# Mutating an antibody Fv against a Ferrimonas marina regulatory protein

The starting design was an antibody Fv set against a helix, a strand and nearby loops of its target, the C-terminal part of a Ferrimonas marina transcriptional regulatory protein. Every structure and binding outcome here was computed, and none was measured.

Target: MCNCDLKTRCAVAEFVASSDALVVSHNGKIYFPEKKQYLHVAHVRAMCLFASRVGQVVPVDVLKQYVWGNKEVSDPTVRGLIATLRLIARGSGRNLYTERGKGYLLVEAE

Starting design: VH: DVQLQESGPSLVKPSQTLSLTCSVTGDSISSRFWSWIRKFPGNRLEYMGYVTYSDNAYYNPSLKSRISITRDTSKNQYYLDLNSVTTEDTATYYCANRLLEYWGQGTLVTVSA VL: DIVLTQSPATLSVTPGNSVSLSCRASQSVGIVLHWYQQKSHESPRLLIKFASTRISGIPSRFSGSGSGTDFTLSINSVETEDFGMYFCQQNLQIPWTFGGGTKLEIK

This is the structural model for those sequences.
Amino acid sequence: MCNCDLKTRCAVAEFVASSDALVVSHNGKIYFPEKKQYLHVAHVRAMCLFASRVGQVVPVDVLKQYVWGNKEVSDPTVRGLIATLRLIARGSGRNLYTERGKGYLLVEAE
Amino acid sequence: DVQLQESGPSLVKPSQTLSLTCSVTGDSISSRFWSWIRKFPGNRLEYMGYVTYSDNAYYNPSLKSRISITRDTSKNQYYLDLNSVTTEDTATYYCANRLLEYWGQGTLVTVSA
Amino acid sequence: DIVLTQSPATLSVTPGNSVSLSCRASQSVGIVLHWYQQKSHESPRLLIKFASTRISGIPSRFSGSGSGTDFTLSINSVETEDFGMYFCQQNLQIPWTFGGGTKLEIK
Repeated sequence: MCNCDLKTRCAVAEFVASSDALVVSHNGKIYFPEKKQYLHVAHVRAMCLFASRVGQVVPVDVLKQYVWGNKEVSDPTVRGLIATLRLIARGSGRNLYTERGKGYLLVEAE
Repeated sequence: DVQLQESGPSLVKPSQTLSLTCSVTGDSISSRFWSWIRKFPGNRLEYMGYVTYSDNAYYNPSLKSRISITRDTSKNQYYLDLNSVTTEDTATYYCANRLLEYWGQGTLVTVSA
Repeated sequence: DIVLTQSPATLSVTPGNSVSLSCRASQSVGIVLHWYQQKSHESPRLLIKFASTRISGIPSRFSGSGSGTDFTLSINSVETEDFGMYFCQQNLQIPWTFGGGTKLEIK
């Protein structure tokens, strides 16, 4: 799990700093203006995972374990997280794709 | 070919509001965050704030209640209003995208009686 | 606020020699530090993003290094077109801040 406090070499820090979708407040909280909400730890964990695996397919089971651990989560919950991350990725010049039957893939935009 | 151009008065009296416009061409302002930066005499740069593609803006705490950054997507323009100016607000004002990759040419605003 | 301290304030150099410009942060900014050049009567130009990534079109004689609190911009074999002001900038944490600048001038 990413323990990013934004003061170390954390892939999330670069991703957030380059995004036209997010605001980092003085105390390190990450705000998503389009949805008028602060990001939850689930979003931060998912961003950490995808940022560390750009160009690699992240299987759904790996994503679930990394973000929620052993808790059961519904498919709509996962899809909601991915929808939010897709918008955030576009703001940083990246695309988050669904790979049917395999998982999700974050890549640099062409 | 994103291009930014500042416009507005070059002279403002103390206690008045400094109002500037940034006109953007080559991109829609609704797709990015947009910034104002100023450079004081003596080459000190200050990041003033930015506006999002929603109603939200971020402001440097040093400017706190004096600053407002707004936008008009129908004109593809965004604006700076700085209230209650003093001679210490004399600077060259730049508009830029949030990530400071594209800059306007800058406009000198002098605050003088 | 994260204070960025640039040194030296002025650096005089004969064209063809190499120089290093320092930027030090009052607290860690990771690698979220960028370098700008500003020549007289021009707008700032982004040279290096994220400490070490050269922007497309910037000559290879420019390079950046560092992380955390200590950063360096290096110019190998300075050319006459390189004279001007150089600023570092962090956008890890608001308020986003610039360094005080280093003036690179002909010796």

Numbering is sequential along each chain. Antibody residues are marked VH or VL, and unmarked residues belong to the target.

VL Val32, VL Phe50 and VH Leu99 lay along the helix bearing Glu14, Ala17 and Ser18. VH Phe33 covered Asp20 and Ala21 in the following loop, where VH Arg98 hydrogen-bonded to the backbone. CDR-L3 met the stretch from Val24 to His26, CDR-L1 reached Lys7 and Arg9, and CDR-H2 touched Val23, Pro33 and Glu34.

## Round 1: VH Ser54Met, VH Leu99Phe, VL Phe50Leu

These mutations came out behind the start in the prediction, with no reliable placement on the target. VH Ser54 had only grazed Pro33, but VH Leu99 and VL Phe50 had both rested on the helix at Ser18. Enlarging one while shrinking the other may have spoiled that fit.

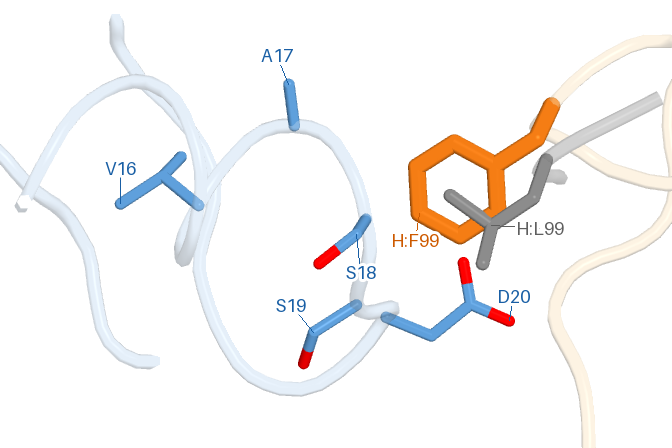
VH Leu99Phe beside target Val16 to Asp20, with the old side chain gray, the new one orange and target residues blue. Only one of the repeated predictions is pictured each time, with dashes for its possible hydrogen bonds; the discussion ignores those that don't recur across predictions.

## Round 2: VH Tyr53Phe, VL Val32Ala, VL Ile94Pro

In the prediction this trio fell behind, and its position was uncertain. VH Tyr53 had hydrogen-bonded to Glu34, VL Val32 had touched Ala17, and VL Ile94 had made a backbone hydrogen bond to His26. Proline lacks a backbone NH and may suit a strand edge poorly, though its effect was not isolated.

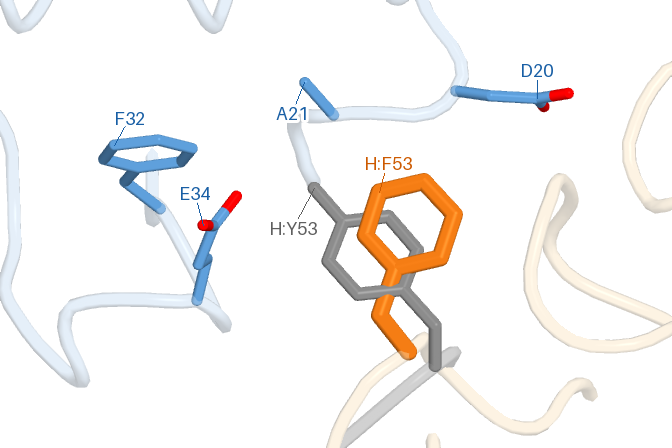
VH Tyr53Phe, laid onto the earlier pose, near target Asp20, Ala21, Phe32 and Glu34.

## Round 3: VH Tyr58Phe, VL Ser28Asn

The pair came out behind in the prediction and gave no dependable complex. VL Ser28 had hydrogen-bonded to the Lys7 backbone, while VH Tyr58 had no stable contact. The contacts did not explain why such mild changes hurt.

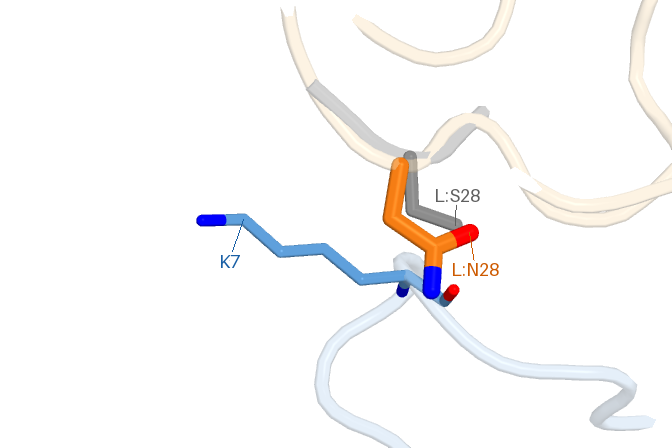
VL Ser28Asn, laid onto the earlier pose, beside target Lys7.

## Round 4: VH Phe33Lys, VL Leu92Val

The prediction put this variant behind, without a settled binding mode. VH Phe33 had covered Asp20 and Ala21, and VL Leu92 had touched Leu6. Lysine could in principle pair with aspartate, but both mutations gave up nonpolar surface.

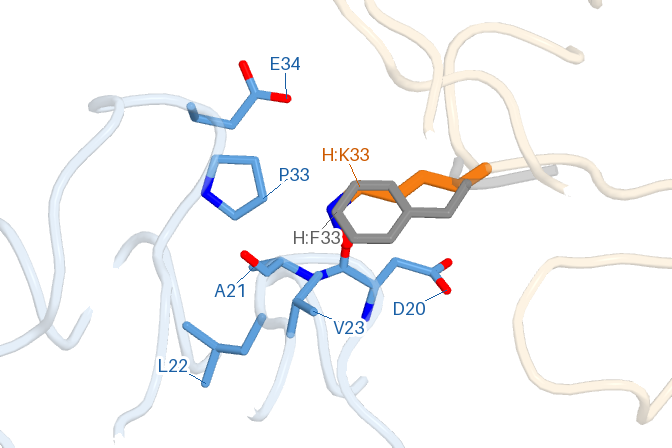
VH Phe33Lys near target Asp20 to Val23, Pro33 and Glu34.

## Round 5: VH Arg32Ser, VH Phe33Leu, VH Asn56Arg

This set came out behind in the prediction and could not be placed reliably. VH Arg32 and VH Asn56 had only brushed Asp20 and Pro33, respectively. Losing the flat VH Phe33 ring was therefore a plausible, unproven cause.

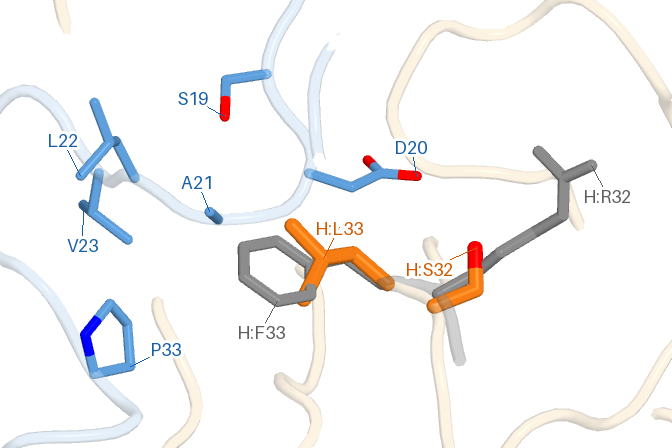
VH Phe33Leu and VH Arg32Ser, laid onto the earlier pose, near target Ser19 to Val23 and Pro33.

## Round 6: VH Tyr58Phe, VL Ser28Asn, VL Gly30Phe

The combination came out far ahead in the prediction and became the working design. Where VL Gly30 had skimmed Lys7 and Thr8, phenylalanine lay against the loop from Lys7 to Cys10 and against Ala13. VL Asn28 kept the Lys7 backbone bond, and VH Phe58 met Val23 and Tyr31.

Round 3 had tested the other two mutations without VL Gly30Phe, so the new ring made the difference. It probably filled space that glycine had left empty between loop and helix.

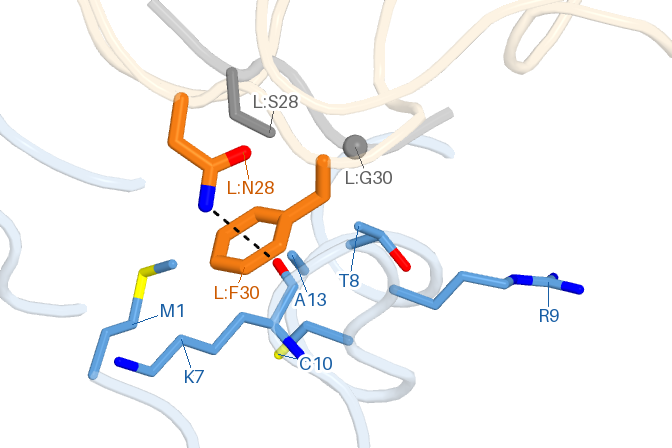
VL Gly30Phe and VL Ser28Asn near target Lys7 to Cys10 and Ala13.

## Round 7: VH Phe33His, VH Tyr50Glu, VH Phe58Tyr

These changes landed far behind the working design in the prediction, leaving no trustworthy pose. VH Phe33 had covered Asp20 and Ala21, VH Tyr50 had grazed Val23 and Pro33, and VH Phe58 had met Val23 and Tyr31. All became more polar, and a glutamate near valine and proline may have been especially costly.

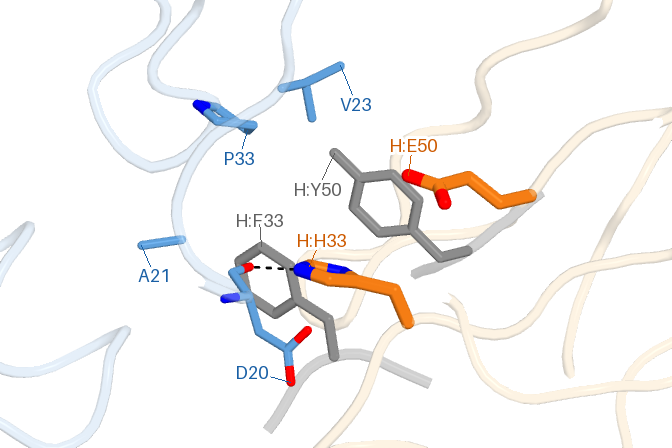
VH Phe33His and VH Tyr50Glu near target Asp20, Ala21, Val23 and Pro33.

## Round 8: VL Ile31Ser, VL Gln93Tyr

This variant came out behind in the prediction. VL Ser31 hydrogen-bonded to Glu14 but gave up isoleucine's packing against Arg9 and Glu14. VL Tyr93 still touched Val24 but lost glutamine's contact and backbone bond with His26, and VL Trp96 left Val23. The new bond apparently did not repay these losses.

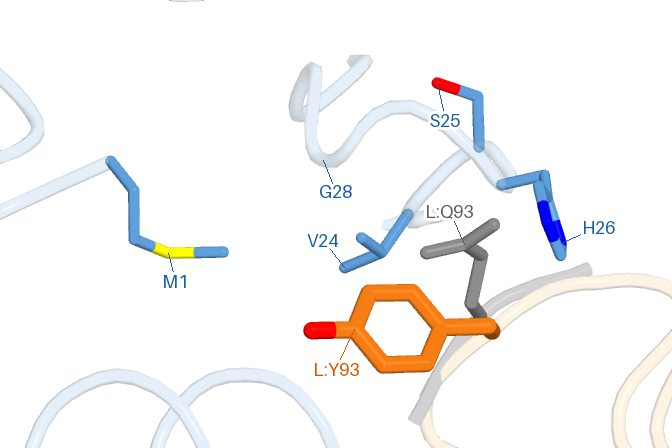
VL Gln93Tyr near target Val24, Ser25, His26 and Gly28.

## Round 9: VL Ile31Asp, VL Phe50Ser, VL Ile94Phe

The prediction left the trio far behind, with its placement unresolved. VL Ile31 and VL Phe50 had both leaned on Glu14, and VL Ile94 had paired with the Val24 backbone. Charge repulsion from aspartate, lost cover on the helix or crowding at the strand could each have contributed.

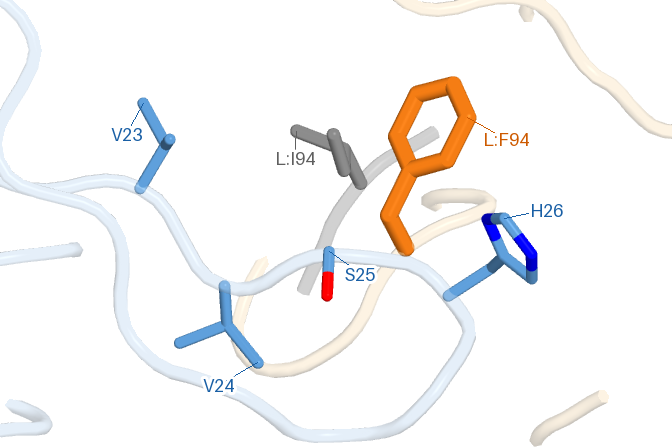
VL Ile94Phe beside target Val23 to His26.

## Round 10: VH Tyr53Phe, VH Phe58Tyr

This pair came out ahead in the prediction and was carried forward. VH Phe53 still packed against Glu34 and added a backbone hydrogen bond to it, and VH Thr52 also bonded to Glu34. Restoring VH Tyr58 gave up the Val23 and Tyr31 contacts, so those were evidently dispensable. CDR-H2 may have settled better, but neither mutation could be credited alone.

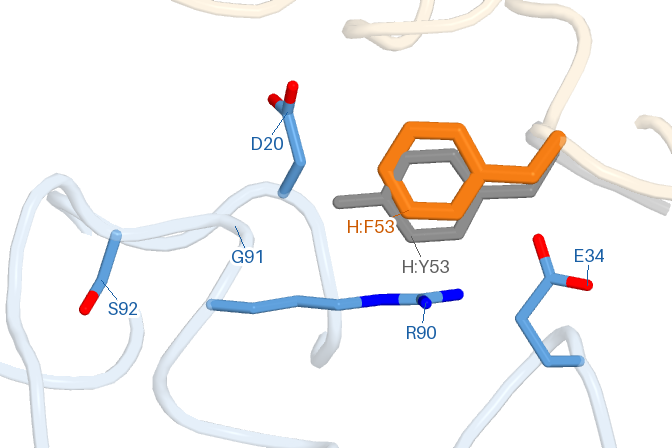
VH Tyr53Phe near target Asp20, Glu34 and Arg90 to Ser92.

## Round 11: VH Phe53Pro, VH Leu99Thr

The variant moved ahead in the prediction and became the working design. VH Pro53 only brushed Asp20, and the Glu34 hydrogen bonds from VH residues 52 to 54 disappeared. VH Thr99 kept leucine's contact with Ser18. Meanwhile VH Arg32 settled against Asp20, VH Thr52 met Pro33, and VH Arg98 gained a bond to the Val16 backbone. The smaller side chains, taken together, may have let VH sit closer to the Asp20 loop.

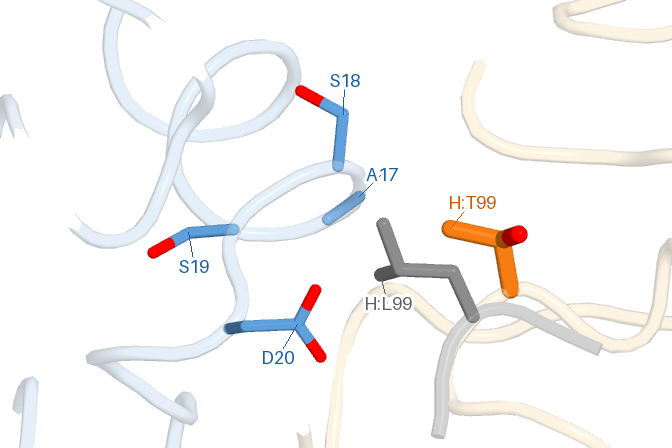
VH Leu99Thr beside target Ala17 to Asp20.

## Round 12: VH Ile29Arg, VH Ala57Thr

These mutations came out about level in the prediction and were not kept. VH Arg29 formed a salt bridge with Asp20, where isoleucine had made no lasting contact, and VH position 57 stayed out of the interface. With VH Arg32 already at Asp20, another arginine perhaps had little to add.

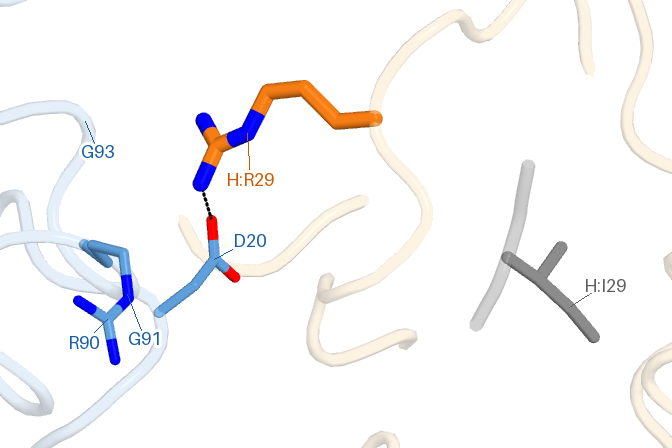
VH Ile29Arg near target Asp20, Arg90, Gly91 and Gly93, with the old binder laid onto the new pose.

## Round 13: VH Phe33Tyr, VL Val32Leu

The pair dropped far behind in the prediction, and no convincing complex formed. VH Phe33 had covered Asp20 and Ala21, its backbone bonding to Asp20, while VL Val32 had sat against Ala13. Both replacements were slightly larger, suggesting that at least one site had little spare room.

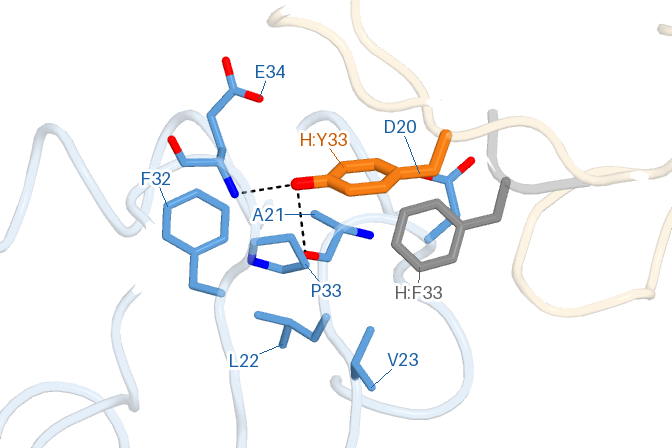
VH Phe33Tyr near target Asp20 to Val23 and Phe32 to Glu34.

## Round 14: VH Arg98Lys, VL Ile31Tyr

This variant came out far behind in the prediction. VH Lys98 kept the backbone bonds to Val16, Ser19 and Leu22, but lost the one to Ala17 and arginine's packing against Ala17 and Asp20. VL Tyr31 traded Glu14 for Thr8, and neighbouring VL Phe30 came off Arg9 and Cys10. Lysine's narrower tip, a displaced VL Phe30 ring, or both may have been responsible.

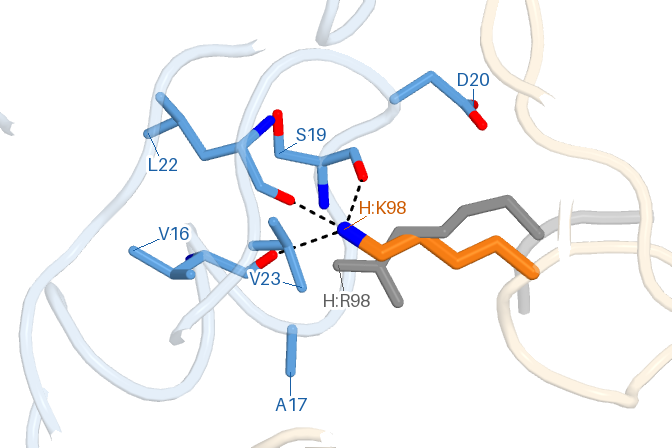
VH Arg98Lys near target Val16, Ala17, Ser19, Asp20 and Leu22.

## Round 15: VH Ala57Thr, VH Tyr58Phe

The prediction placed this pair roughly even with the working design, which was retained. Neither position held a stable contact before or after. VH Arg98 lost its Ala17 backbone bond here too, so that loss alone probably did not explain round 14.

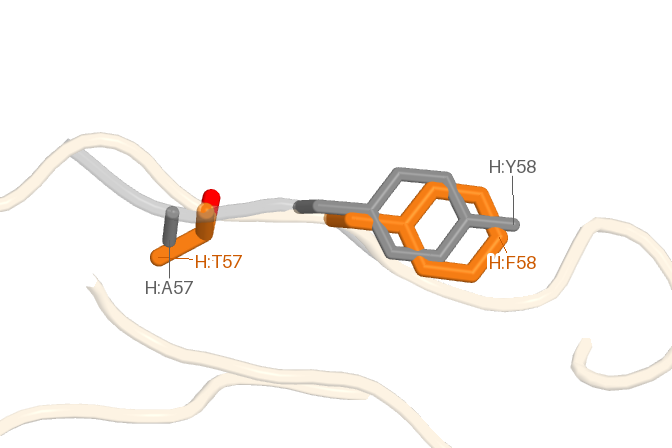
VH Ala57Thr and VH Tyr58Phe, with no target residue close enough to be drawn.

## The final design

The best design came from round 11 and stood far ahead of the start in the prediction, with a confidently modelled interface. It carried VH Tyr53Pro, VH Leu99Thr, VL Ser28Asn and VL Gly30Phe.

Final design: VH: DVQLQESGPSLVKPSQTLSLTCSVTGDSISSRFWSWIRKFPGNRLEYMGYVTPSDNAYYNPSLKSRISITRDTSKNQYYLDLNSVTTEDTATYYCANRTLEYWGQGTLVTVSA VL: DIVLTQSPATLSVTPGNSVSLSCRASQNVFIVLHWYQQKSHESPRLLIKFASTRISGIPSRFSGSGSGTDFTLSINSVETEDFGMYFCQQNLQIPWTFGGGTKLEIK

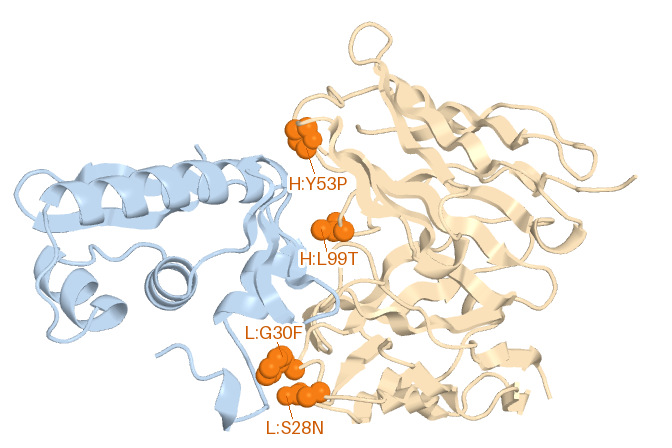
The whole final complex, with the target pale blue, the binder pale orange and side chains that differ from the start as orange spheres.

## What this target wants

The predictions most clearly favored an aromatic ring at VL 30, against the Lys7 to Cys10 loop and Ala13. Around the Asp20 loop, they favored VH Phe33 as cover, VH Arg32 as a salt-bridge partner and VH Arg98 as a donor to the backbone. The helix suited nonpolar VL Ile31, VL Val32 and VL Phe50, while the strand region suited VL Gln93 bonding to His26 and VL Ile94 pairing with Val24. Proline at VH 53 and threonine at VH 99 were favored together, even without the Glu34 bonds.

The predictions argued against replacing VH Phe33, resizing the nonpolar residues along the helix, or trading packing for polar groups, although these changes were always tested alongside others. Another salt bridge to Asp20 and mutations at VH 57 and 58 brought no predicted gain to the final design.